# Mutating a minibinder against a Sphingobacterium DUF7674 protein

The binder covers a helical surface of a DUF7674 domain-containing protein from Sphingobacterium, where leucines and a tryptophan lie among glutamates, an asparagine and other polar residues. It is a 67-residue minibinder that meets this surface with two helices.

Target sequence: MKKLNRYRAGMYLVFHYREIRLELNQLIRQHNFAGALQAIINYLRSLTADHRVDELCRHIYFVGTLYRRGNHYVRYIIENLFVRSLAGMRRICSPHEWTLVENRLPLSFLEIQWKQQHLFI

Starting binder: MSRRERRRRQLETAIRQKKRIIAKLDKKIAKAEAKGEKGAAKRKLLEQLREKFQQKVAADEAELRAL

Binder helix 1 initially runs past target N103, L107, L110 and E111, while helix 2 faces E102, L110, E111, W114 and K115. Every residue numbered 96 or higher belongs to the target, and every lower one mentioned here belongs to the binder.

Each candidate is compared with the parent sequence, meaning the best design so far. All structures, and all gains, losses and ties, are computed rather than measured.

## L49K

L49K is predicted to weaken binding. In the parent sequence, this helix 2 leucine rests against target L110, E111 and W114; with lysine, the binder cannot be placed reliably. Although E111 offers an opposite charge, the spot probably suits a nonpolar side chain better.

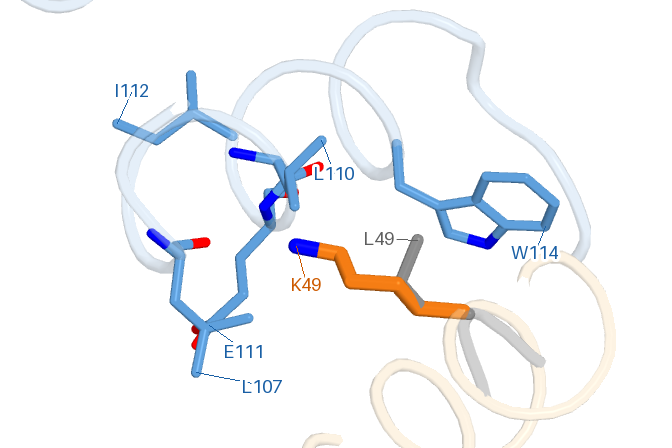
L49K overlaid on the parent's pose, with the old side chain gray, the new one orange, and target residues including L110, E111 and W114 blue. The close-ups each come from a single predicted structure, whose polar contacts are dashed; the text counts only contacts that most of the models share.

## K52Y

With K52Y, the modelled interaction gets much stronger, and this candidate becomes the parent sequence. The helix 2 lysine forms a salt bridge with target E102 and touches W114. Tyrosine hydrogen-bonds to E102 and lies against both residues. Its ring plausibly adds enough packing to outweigh losing the salt bridges to E102 from both K52 and K56.

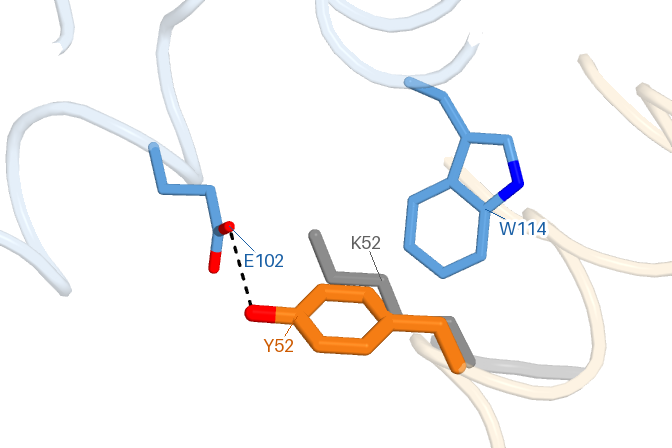
K52Y beside target E102 and W114.

## I21Q

Predicted binding is much weaker with I21Q. The helix 1 isoleucine contacts target N103 and L110, whereas the glutamine candidate has no dependable bound arrangement. A polar amide may be a poor substitute for branched hydrocarbon here.

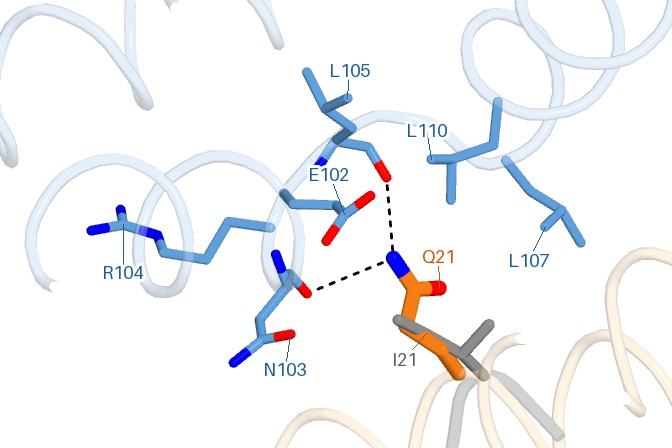
I21Q with nearby target residues, including N103, L107 and L110.

## L49V

L49V makes the modelled interaction far weaker. Valine is still hydrophobic, but it is shorter and branches closer to the backbone, so it may fail to reach across target L110, E111 and W114 as leucine does. The predicted complex is too uncertain to confirm this.

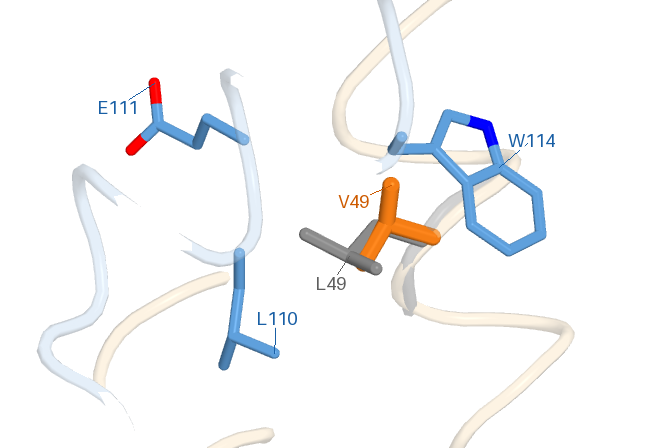
L49V overlaid on the parent's pose, with target L110, E111 and W114.

## K28Q

The K28Q mutation weakens predicted binding. On helix 1, lysine leans against target L107 and forms a salt bridge with E111. Neutral glutamine gives up that charge pair and only grazes L107, and either loss could contribute.

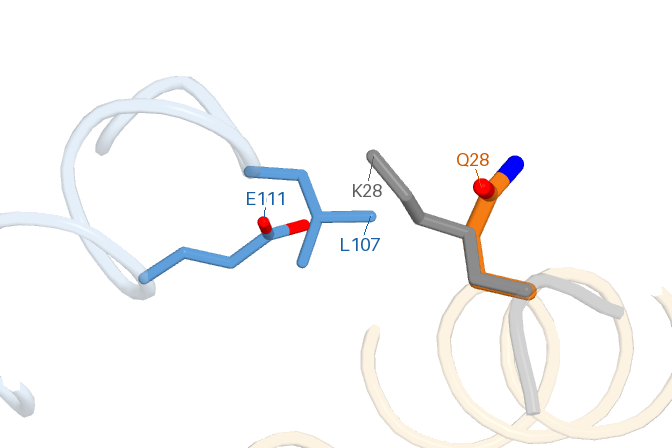
K28Q near target L107 and E111.

## I21R

I21R is predicted to weaken binding sharply. Isoleucine's contacts with target N103 and L110 give way to a complex with no trustworthy geometry. Taken with the glutamine result, this suggests that position 21 prefers a compact nonpolar group to a longer polar one, charged or not.

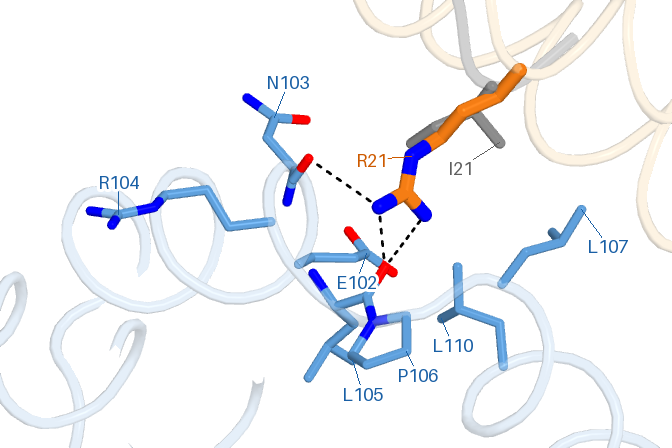
I21R amid target residues including N103, R104, L107 and L110.

## K18Q

Predicted binding is much stronger with K18Q, which joins K52Y in the parent sequence. Both lysine and glutamine touch target N103 from helix 1, so the local contact explains little. Further along the helix, binder Q10 gains a hydrogen bond to target H96, which may mean the helix settles more favorably.

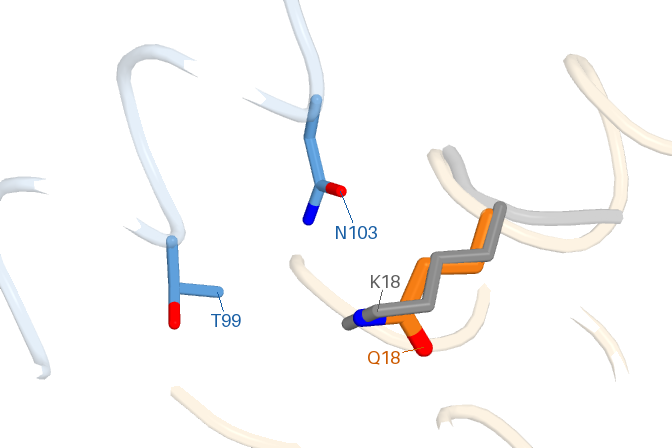
K18Q next to target T99 and N103.

## Q10Y

Q10Y leaves predicted binding about the same, so Q10 stays. Tyrosine keeps this helix 1 position against target H96, adds contact with T99 and L100, and moves the hydrogen bond from H96 to T99. The wider footprint may simply compensate for the bond it replaces.

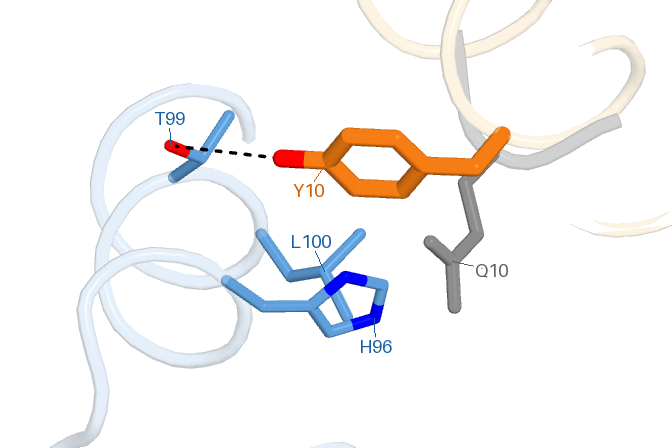
Q10Y with target H96, T99 and L100.

## L49W

The modelled interaction gets much weaker with L49W. No convincing placement emerges for this candidate, perhaps because the bulky indole cannot fit where leucine meets target L110, E111 and W114. Charged, smaller and larger replacements all fare worse, which points to a need for leucine's shape as well as its hydrophobicity.

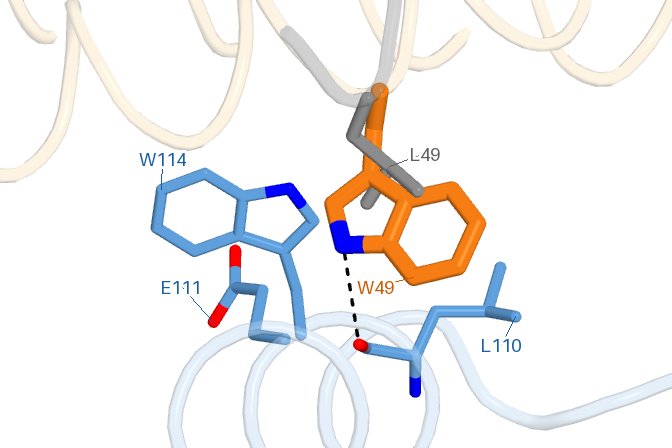
L49W beside target L110, E111 and W114.

## Q18L

Q18L is predicted to weaken binding greatly. Leucine still touches target N103, but binder Q10 loses its hydrogen bond and packing with H96, and Q17 loses its hydrogen bond to N103. A restored salt bridge between K56 and target E102 does not make up the difference. Position 18 seems to influence how its helix 1 neighbors engage.

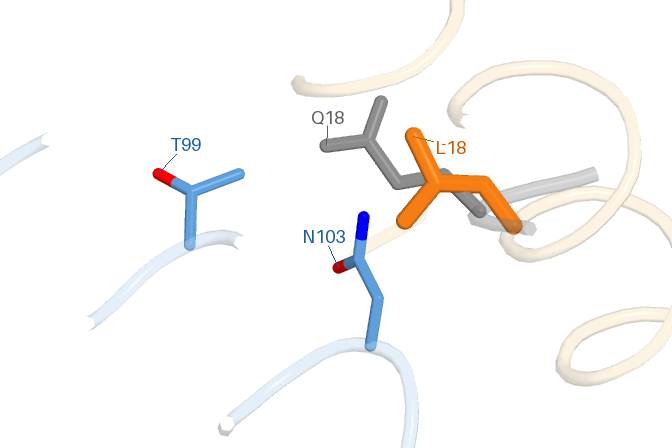
Q18L near target T99 and N103.

## L45E

With L45E, the modelled interaction is essentially unchanged, and the mutation is not kept. The helix 2 leucine touches target E111, W114 and K115, while glutamate retains only K115. The other contacts appear dispensable, unlike those made one turn away by L49.

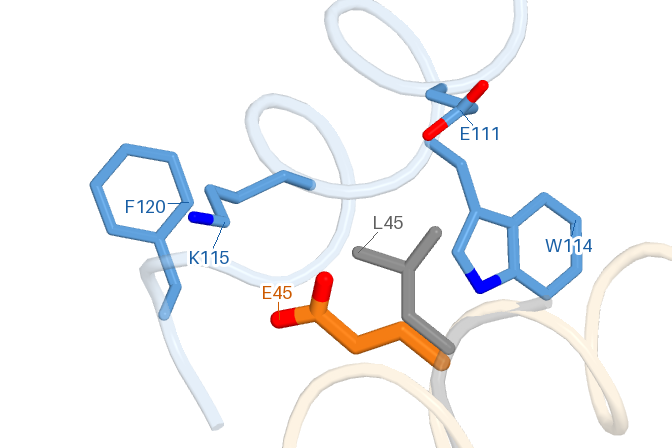
L45E with target E111, W114, K115 and F120.

## L45R

L45R has little effect on predicted binding, so leucine remains. Arginine also keeps only the contact with target K115, bringing like charges close together. Elsewhere, Q18 loses contact with N103 and K42 loses its salt bridge to E111. Tolerance of either charge suggests that position 45 lies at a forgiving, solvent-exposed edge.

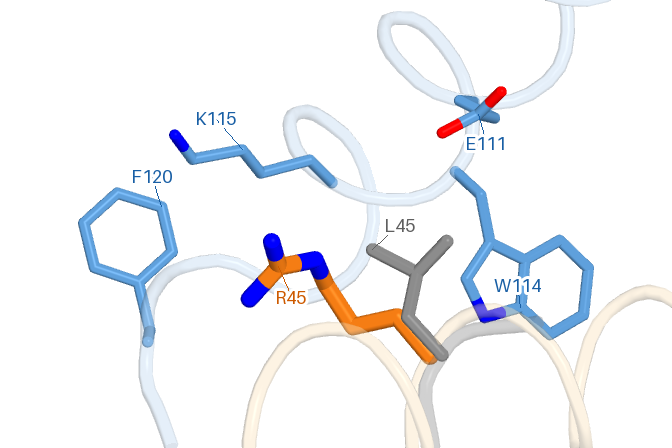
L45R alongside target E111, W114, K115 and F120.

## K42Y

Predicted binding holds roughly steady with K42Y, and the parent sequence is retained. On helix 2, lysine's salt bridge to target E111 becomes a tyrosine hydrogen bond plus packing against the same glutamate. The exchange resembles K52Y, but this ring has no tryptophan contact, which might explain the different result.

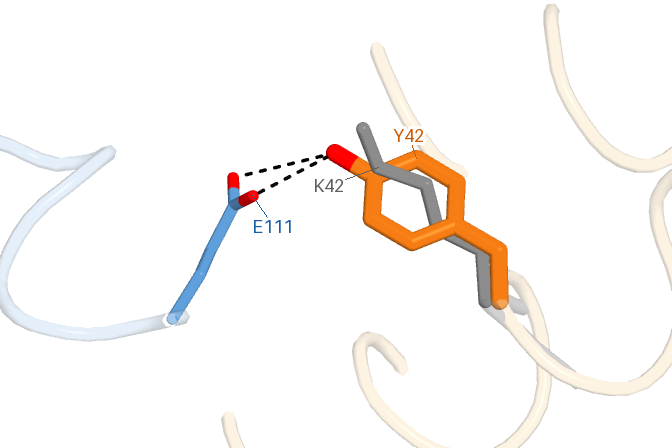
K42Y beside target E111.

## Q18N

Q18N makes predicted binding far weaker. Glutamine contacts target N103, but with asparagine the binder's position is uncertain. The amide survives with one methylene less of reach, so length may matter, as may asparagine's lower preference for helices.

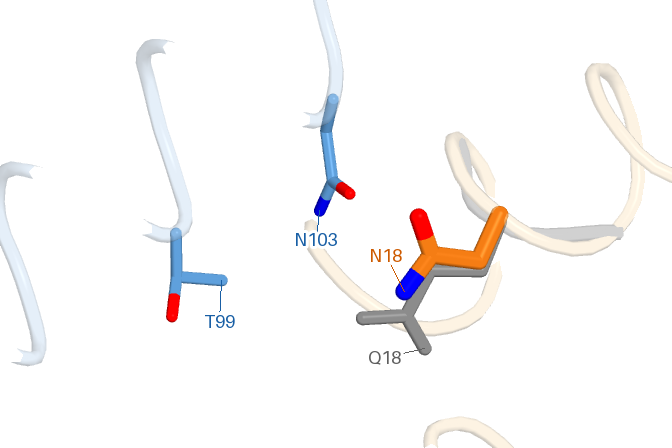
Q18N overlaid on the parent's pose, with target T99 and N103.

## Q17S

The modelled interaction hardly changes with Q17S, which is not carried forward. Serine on helix 1 still touches target N103 but lacks glutamine's hydrogen bond, and Q18's contact with N103 also disappears. Neither seems essential, so losing the Q17 bond is unlikely to explain the Q18L result alone.

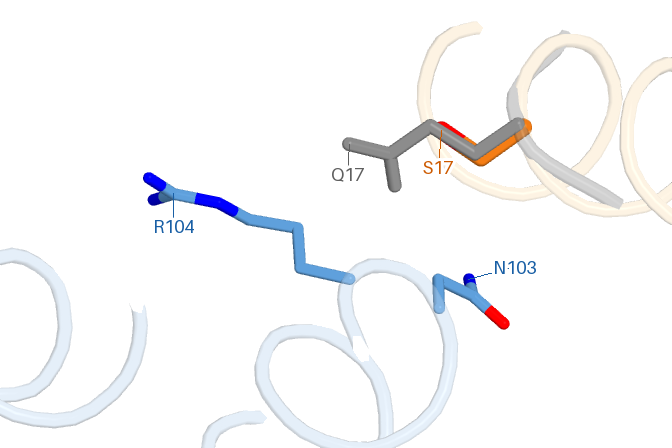
Q17S near target N103 and R104.

## L46V

L46V is about neutral for predicted binding, and L46 stays. Leucine lies against target E111 from helix 2, whereas the shorter valine just brushes it; Q18 again loses contact with N103. The substitution that is so costly at position 49 is tolerated here, probably because L46 is more peripheral.

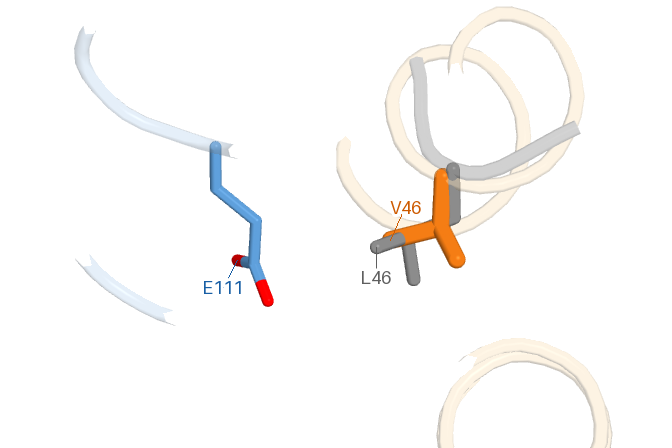
L46V next to target E111.

## K56Y

K56Y is predicted to weaken binding substantially. In the parent sequence, this helix 2 lysine only skims target T99 and E102, and tyrosine finds no consistent partner. Meanwhile, helix 1 loses the hydrogen bonds from Q10 to H96 and from Q17 to N103. The local contacts do not explain so large a drop, though a shift in how the binder sits might.

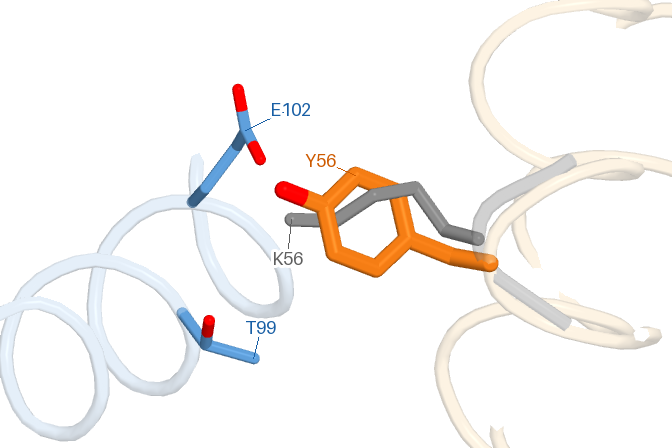
K56Y with target T99 and E102.

## The resulting design and what the target wants

The best design carries K52Y and K18Q, and its predicted binding is much stronger than that of the starting binder. Its interface is modelled with confidence.

Final binder: MSRRERRRRQLETAIRQQKRIIAKLDKKIAKAEAKGEKGAAKRKLLEQLREYFQQKVAADEAELRAL

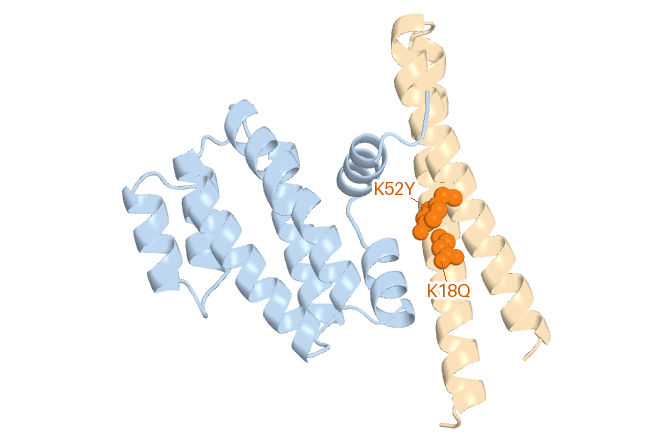
The final complex, with the target pale blue, the binder pale orange, and the K18Q and K52Y side chains as orange spheres.

The predictions favor a well-fitted nonpolar center, with isoleucine at binder position 21 by target N103 and leucine at 49 against L110, E111 and W114. L25, Q48 and F53 also contact the target, but their importance is untested.

Around that center, they favor tyrosine at 52 to span target E102 and W114, and lysine at 28 to meet L107 and pair with E111. At 18, glutamine does far better than lysine, leucine or asparagine, although its direct contact does not reveal why.

Positions 10, 17, 42, 45 and 46 accept the replacements tried without clear gain. The predictions argue against long polar side chains at 21, against adding charge or changing size at 49, against trading lysine for glutamine at 28, and against tyrosine at 56, even though the lysine there makes so little contact.